Replacing side chains on a helical minibinder against a LuxR-type HTH domain

Target, the HTH luxR-type domain-containing protein from Bacillota bacterium (possibly one domain of it): MAQLPSPHRPNLLDQLSPREREILPLVAQGKDNREIGSILFISEKTAKNYVTSIRKKLGLKNRTQIALFALKEGIINLDDTID
Binder, the 86-residue starting design and first parent sequence: PPLTPEKRRVVRDLVRDVRRFAGPDELPESREEAEELLAAMVAGEDLSPEDLDRLDRLEARIIRIVRRHPALFESFERFVEAAREA

Predicted starting complex, target first:
Amino acid sequence: MAQLPSPHRPNLLDQLSPREREILPLVAQGKDNREIGSILFISEKTAKNYVTSIRKKLGLKNRTQIALFALKEGIINLDDTID
Amino acid sequence: PPLTPEKRRVVRDLVRDVRRFAGPDELPESREEAEELLAAMVAGEDLSPEDLDRLDRLEARIIRIVRRHPALFESFERFVEAAREA
Repeated sequence: MAQLPSPHRPNLLDQLSPREREILPLVAQGKDNREIGSILFISEKTAKNYVTSIRKKLGLKNRTQIALFALKEGIINLDDTID
Repeated sequence: PPLTPEKRRVVRDLVRDVRRFAGPDELPESREEAEELLAAMVAGEDLSPEDLDRLDRLEARIIRIVRRHPALFESFERFVEAAREA
């Protein structure tokens, strides 16, 4: 099913650096900092710092809020495969 | 602010629901450990750096499980809203 644009403000995502925009969907997929580091060839500590920066720029307090934001913005969809 | 009974129930419900879909390889934290960490997060407690890392890993695991099991979305959304402090 095609996704329709949300009436939200996409300018928040423009405040993210290119690396932060790469990391955001990984957080929303449930990747932890070690996994993000493996995928992007950076250290776990560097990935942690990026996640903190994303959280602050989006005005969010934790990973679960980042994930819900990404789902509502259409950055990643729930997997509707059940069982 | 103190954790209301409603917020505590939301934490318990999320953990119970996620554990229905997750095996021990996906969610190694015990029920009690997961509830304690998430409750502390919602209550805004100051956590040690070690407990913050444990919470962060738990959150990542919960997100992955919820993403794979859309039936969990309602419980997940209620939890995220309870954590936001209106």

The site on the target combines a greasy patch (Ala28, Ala67, Leu68, Leu71, Ile76, Leu78) with a polar, charged surround that includes Lys31, Glu35, Lys48, Lys61, Arg63 and Lys72. The binder covers it mostly with its third and fourth helices. Both the structures and the changes in binding described here come from a structure prediction model, not from the bench. Each trial is compared with the parent sequence, meaning the best design so far.

1. Trial 1 makes three replacements on binder helix 3: glycine in place of Ala60, glutamate in place of Arg64 and methionine in place of Arg67. Together they are predicted to destabilize the complex, so the parent sequence stays. In the parent, Arg64 forms a salt bridge with the target's Glu35 and hydrogen-bonds to the backbone of its Gly30. Glu64 does neither and sits near Glu35, so like charges probably repel. Met67 gains packing on the target's Leu71 and Leu78, but gives up Gln29. Gly60 loses the packing on Asp32.

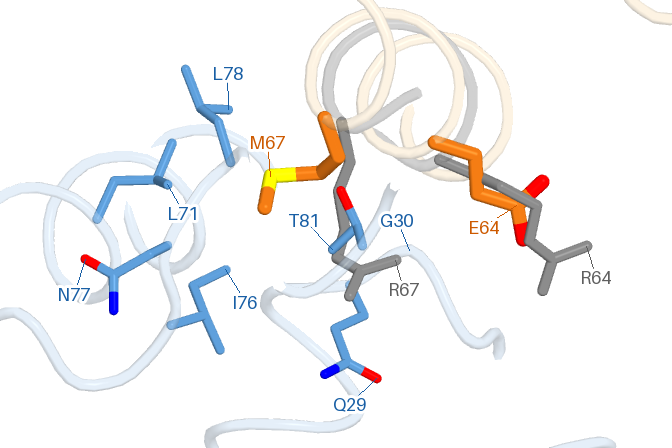
Binder replacements R67M and R64E, with the old side chains in gray, the new ones in orange and target residues including Gln29, Gly30, Leu71 and Ile76 in blue. Here and below, any dashes link polar atoms that lie close in one sampled model; the discussion ignores those that don't recur across predictions.

2. Trial 2 puts serine in place of Val80 and valine in place of Ala83, both on helix 4. The pair is predicted to be damaging, and the parent sequence is kept. Val80 packs on the target's Thr64, Gln65 and Leu68. Ser80 keeps only a hydrogen bond from its own backbone to Gln65, perhaps because it is too small and polar for a greasy contact. Val83 touches the target as lightly as Ala83 did.

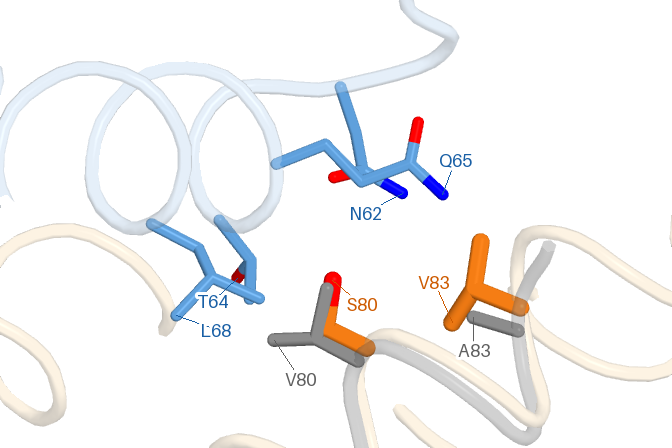
Binder replacements V80S and A83V beside the target's Asn62, Thr64, Gln65 and Leu68.

3. Trial 3 brings histidine in place of Val66, leucine in place of Pro70 and lysine in place of Phe73. It is predicted to destabilize the complex severely, and nothing is carried forward. The model settles on no reliable placement for this variant, so its new contacts can't be read. In the parent, Phe73 packs on the target's Leu68 and Leu78. A charged lysine is a poor match for two leucines, which may be part of the trouble.

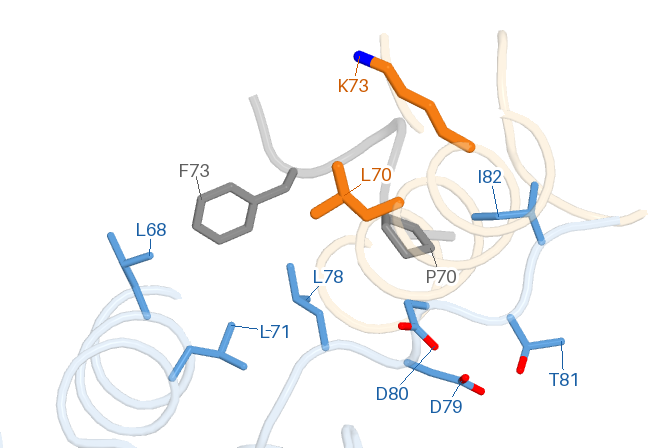
Binder replacements F73K and P70L, laid onto the earlier design's pose, near the target's Leu68, Leu71 and Leu78.

4. Trial 4 places alanine in place of Leu55, proline in place of Glu74 and alanine in place of Arg84. The set is predicted to stabilize the complex, and all three replacements join the parent sequence. The contacts don't explain why. Positions 55 and 74 have no steady contact with the target before or after. Arg84 packs on the target's Gln65, while Ala84 only grazes it and Lys61. Elsewhere, the binder's Glu77 even loses its packing on Leu68.

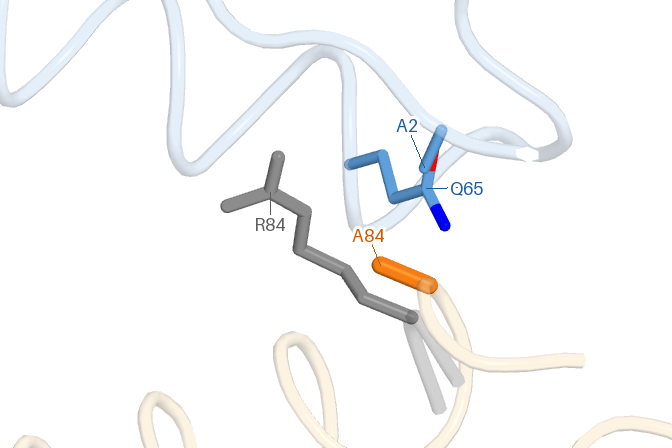
Binder replacement R84A, with the target's Ala2 and Gln65.

5. Trial 5 tests glutamate in place of Asp56 and arginine in place of Glu81. Predicted effect: destabilizing, so the parent sequence is unchanged. Glu56 keeps the hydrogen bond to the target's Asn33 and the salt bridge with Arg63, but no longer packs on Arg63. On helix 4, Glu81 lies loosely near the target's Lys72, and Arg81 sets positive charge against positive charge there, a likely penalty. The trial can't separate the two.

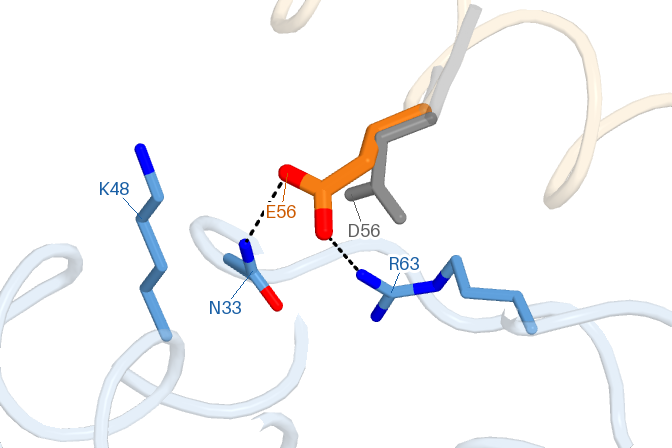
Binder replacement D56E, with the target's Asn33, Lys48 and Arg63.

6. Trial 6 has lysine in place of Glu59, valine in place of Leu72 and arginine in place of Glu77. This is predicted to be highly damaging, and the parent sequence stands. No trustworthy pose comes out, so only the old contacts are informative. Glu59 hydrogen-bonds to the backbone of the target's Arg63 and Thr64, and Glu77 forms a salt bridge with Lys72. Reversing both charges would place positive groups near Arg63 and Lys72, which probably hurts. Leu72 has no steady contact to lose.

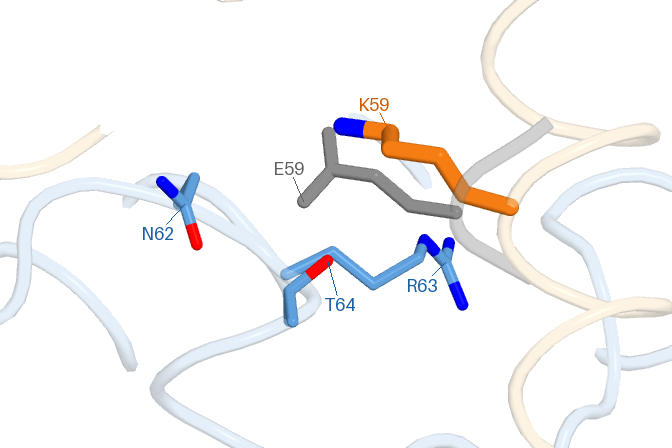
Binder replacement E59K, with the target's Asn62, Arg63 and Thr64.

7. Trial 7 swaps in glutamate in place of Ile63 and glycine in place of Val80. The complex is predicted to be strongly destabilized, so neither replacement is kept. Ile63 packs on the target's Ala28, Gly30, Arg63, Thr64 and Ala67, a broad contact in the middle of helix 3. Val80 covers Thr64, Gln65 and Leu68. One replacement puts charge into a largely nonpolar contact and the other removes a side chain, which may be why the model finds no dependable pose.

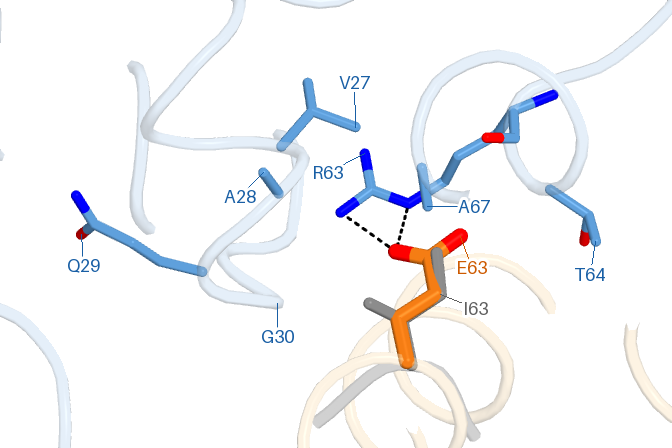
Binder replacement I63E, with the target's Ala28, Gly30, Thr64 and Ala67 among the residues drawn.

8. Trial 8 uses asparagine in place of Arg67, tyrosine in place of Val80 and glutamine in place of Ala86. It is predicted to be very damaging, and the parent sequence remains. Arg67 packs on the target's Gln29 and Ile76 and hydrogen-bonds to the backbone of Asp80. The shorter Asn67 loses all of that and hydrogen-bonds to the backbone of Ala28 instead. Tyr80 still packs on Gln65 and Leu68 but not on Thr64, perhaps because it is bulkier. Position 86 keeps its backbone hydrogen bond to Lys61.

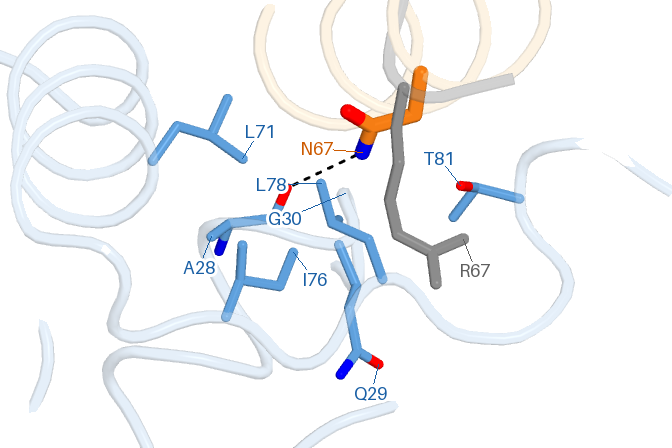
Binder replacement R67N, with the target's Ala28, Gln29, Ile76 and Leu78 among the residues drawn.

9. Trial 9 combines asparagine in place of Arg64, leucine in place of Val66 and methionine in place of Ala84. The combination is predicted to be tolerated, with essentially no change, and the parent sequence is kept. Asn64 still packs on the target's Gly30 but loses the salt bridge with Glu35 and the hydrogen bond to Gly30's backbone. Leu66 now packs on Leu78, and Met84 on Gln65. The added nonpolar contact may offset the lost polar ones, though the trial can't prove it.

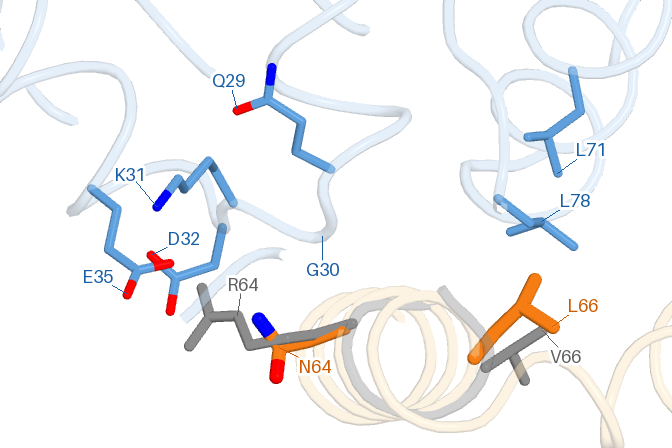
Binder replacements R64N and V66L, with the target's Gly30, Glu35, Leu71 and Leu78 among the residues drawn.

10. Trial 10 pairs glycine in place of Ala60 with valine in place of Ala84. The pair is predicted to destabilize the complex strongly, leaving the parent sequence as it was. Ala60 packs on the target's Asp32; Gly60, with no side chain, only skims Gly30 and Arg63. Val84 gains packing on Gln65. Nearby, the binder's Glu59 loses its hydrogen bonds to Thr64, and Ile63 trades Ala28 for Gln29. Losing even a methyl group may matter here, but the blame can't be divided.

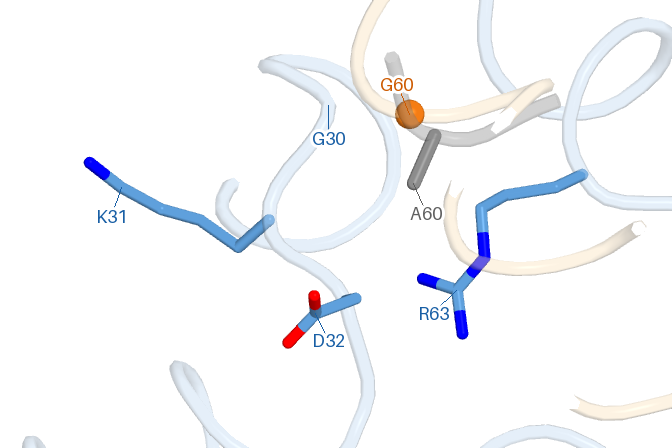
Binder replacement A60G, with the target's Gly30, Lys31, Asp32 and Arg63.

11. Trial 11 makes three changes on helix 4: tyrosine in place of Phe76, aspartate in place of Glu77 and glutamine in place of Glu81. They are predicted to be severely damaging, and none is carried forward. The parent's Phe76 packs on the target's Thr64, Glu77 pairs with Lys72, and Glu81 lies loosely near Lys72. The changes look mild, and with no reliable pose for the variant, the contacts can't say which one matters.

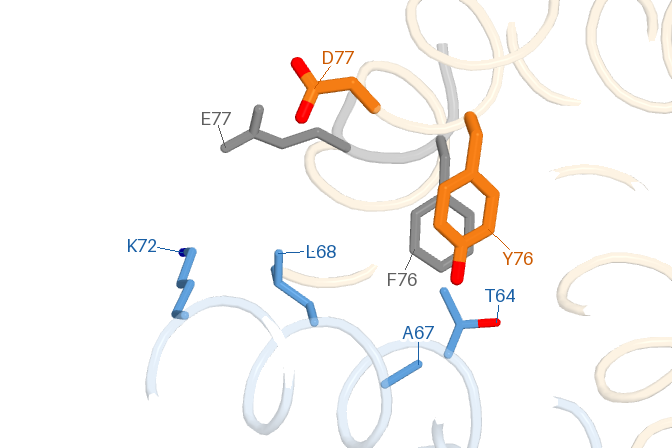
Binder replacements F76Y and E77D, with the target's Thr64, Ala67, Leu68 and Lys72.

12. Trial 12 introduces glutamine in place of both Ile63 and Arg67, and isoleucine in place of Val80. The outcome is a large predicted loss of stability, and the parent sequence holds. Again the model gives no pose worth reading. Ile63 is the broad nonpolar contact described in trial 7, so a polar glutamine is probably a poor substitute. Gln67 also lacks the charge and length of Arg67. Isoleucine at 80 is a small change, but it can't be judged in this company.

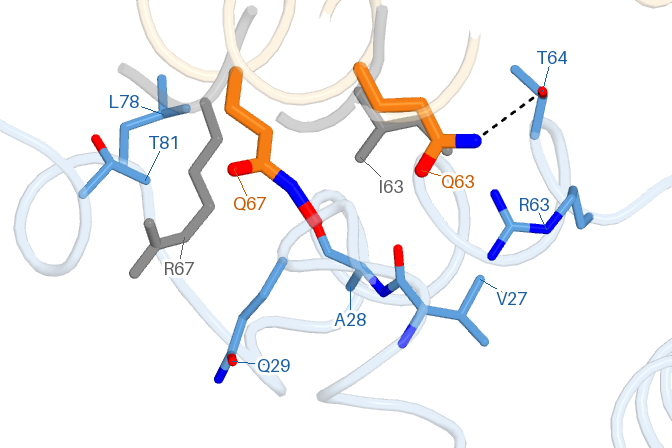
Binder replacements R67Q and I63Q, with the target's Ala28, Gln29, Thr64 and Leu78 among the residues drawn.

13. Trial 13 sets aspartate in place of Ala83 and arginine in place of Glu85. The two are predicted to be advantageous, and both enter the parent sequence. Ala83 only brushes the target, whereas Asp83 forms a salt bridge with its Lys61 and hydrogen bonds to Asn62 and Gln65. Opposite charges meeting at Lys61 are a plausible source of the gain. Arg85 has no steady contact. There are costs too: Glu59 loses its hydrogen bond to Thr64's side chain, and Ala86 its backbone hydrogen bond to Lys61.

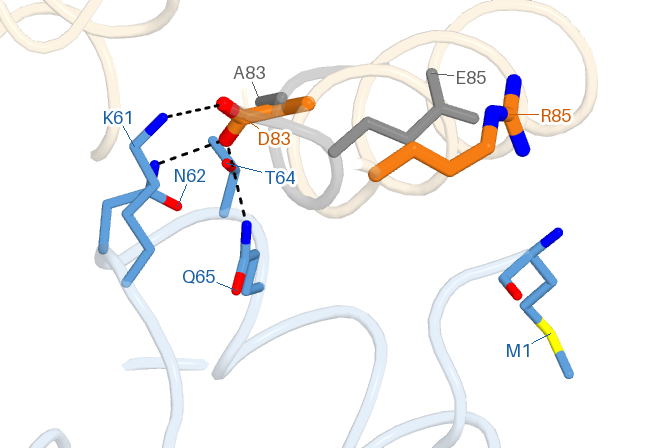
Binder replacements A83D and E85R, with the target's Lys61, Asn62 and Gln65 among the residues drawn.

14. Trial 14 tries histidine in place of Glu59 and leucine in place of Arg67. It is predicted to be strongly destabilizing, so the parent sequence stays. His59 still packs on the target's Asn62, Arg63 and Thr64 but loses the hydrogen bonds to the backbone of Arg63 and Thr64. Leu67 reaches Leu71 yet gives up Ile76 and a hydrogen bond to the backbone of Asn77, which a nonpolar side chain can't make. Met41, Ile63 and Phe73 each lose a contact as well.

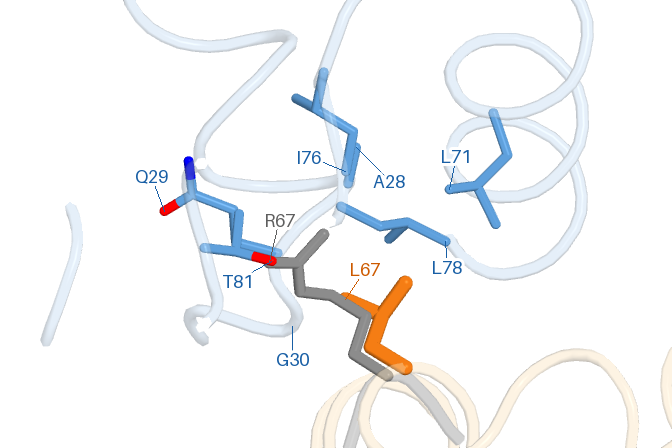
Binder replacement R67L as modelled in trial 14, with the target's Gln29, Leu71 and Ile76 among the residues drawn.

15. Trial 15 installs arginine in place of Gly23, leucine in place of Arg67 and serine in place of Val80. This trio is predicted to be highly damaging, and the parent sequence is retained. Position 23 has no steady contact with the target either way. Leu67 again swaps Ile76 and the hydrogen bond to Asn77's backbone for Leu71. Ser80 only brushes Thr64, Gln65 and Leu68, where Val80 packs firmly, in keeping with its smaller, more polar side chain.

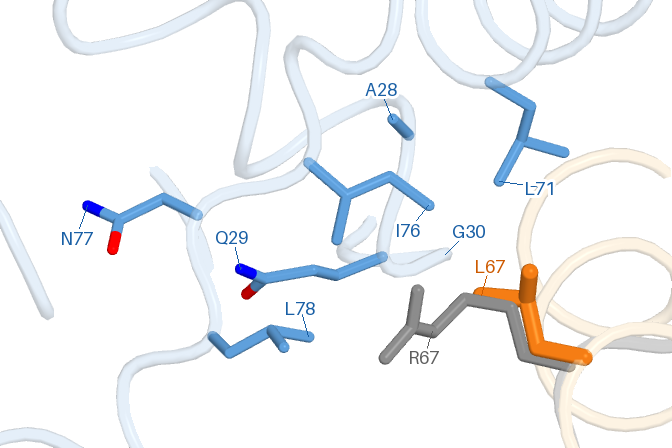
Binder replacement R67L as modelled in trial 15, with the target's Gln29, Leu71, Ile76 and Asn77 among the residues drawn.

16. Trial 16 applies histidine in place of Met41, leucine in place of Val80 and asparagine in place of Asp83. Together they are predicted to destabilize the complex greatly, and the parent sequence is unchanged. Asn83 is uncharged, so the salt bridge with the target's Lys61 disappears, and its hydrogen bonds to Asn62 and Gln65 go too. Leu80 keeps Thr64 and Leu68 but drops Gln65. His41 barely meets Asn62, on which Met41 packs.

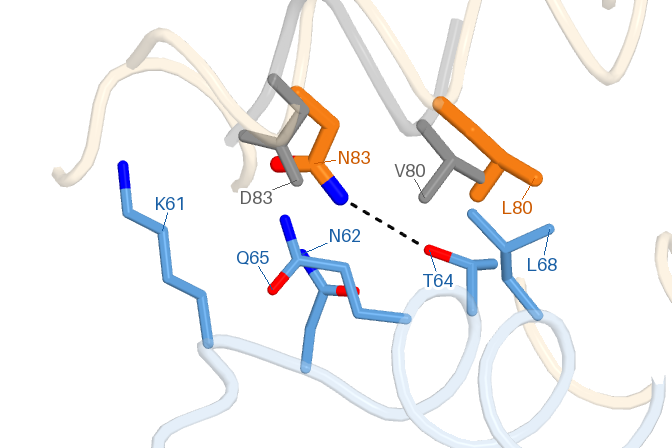
Binder replacements D83N and V80L, with the target's Lys61, Asn62, Thr64, Gln65 and Leu68.

The best design overall is therefore the parent sequence as it stood after trial 13. It differs from the starting design by alanine at 55, proline at 74, aspartate at 83, alanine at 84 and arginine at 85: PPLTPEKRRVVRDLVRDVRRFAGPDELPESREEAEELLAAMVAGEDLSPEDLDRADRLEARIIRIVRRHPALFPSFERFVEADARA

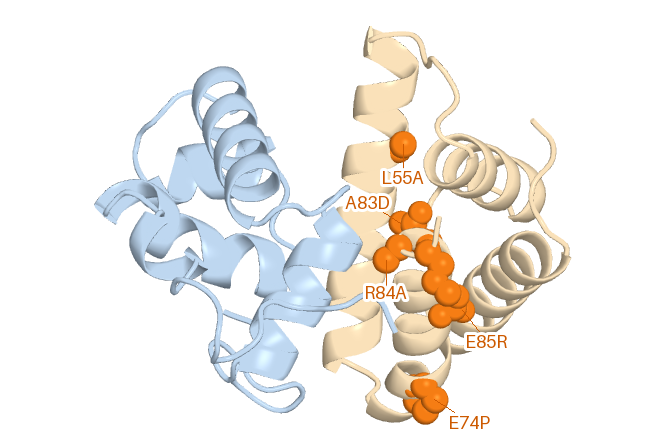
The whole final complex, with the target in pale blue, the binder in pale orange and the side chains that differ from the start as orange spheres.

What this target wants from a binder, as far as the predictions go, is a nonpolar core with well-placed charges around it. They favor isoleucine at 63 and phenylalanine at 73, facing the target's greasy patch; the polar or charged replacements tried there all came in damaging sets. Valine at 80 outlasts serine, glycine, tyrosine, isoleucine and leucine, though never in a test of its own. Arginine at 67 likewise outlasts methionine, asparagine, glutamine and leucine, perhaps because it combines packing with hydrogen bonding.

For charge, the predictions favor acidic side chains facing the target's basic residues: Asp56 and Glu59 near Arg63, Glu77 near Lys72 and Asp83 at Lys61. Avoid placing positive charge there. Keep alanine at 60, since both sets containing glycine did worse. Arg64 looks more negotiable, because asparagine was tolerated in company while glutamate belonged to a damaging set. Position 84 needs no large side chain. Most replacements were tested in groups, so these are preferences to retest one at a time, and whether any of these designs really binds is unknown.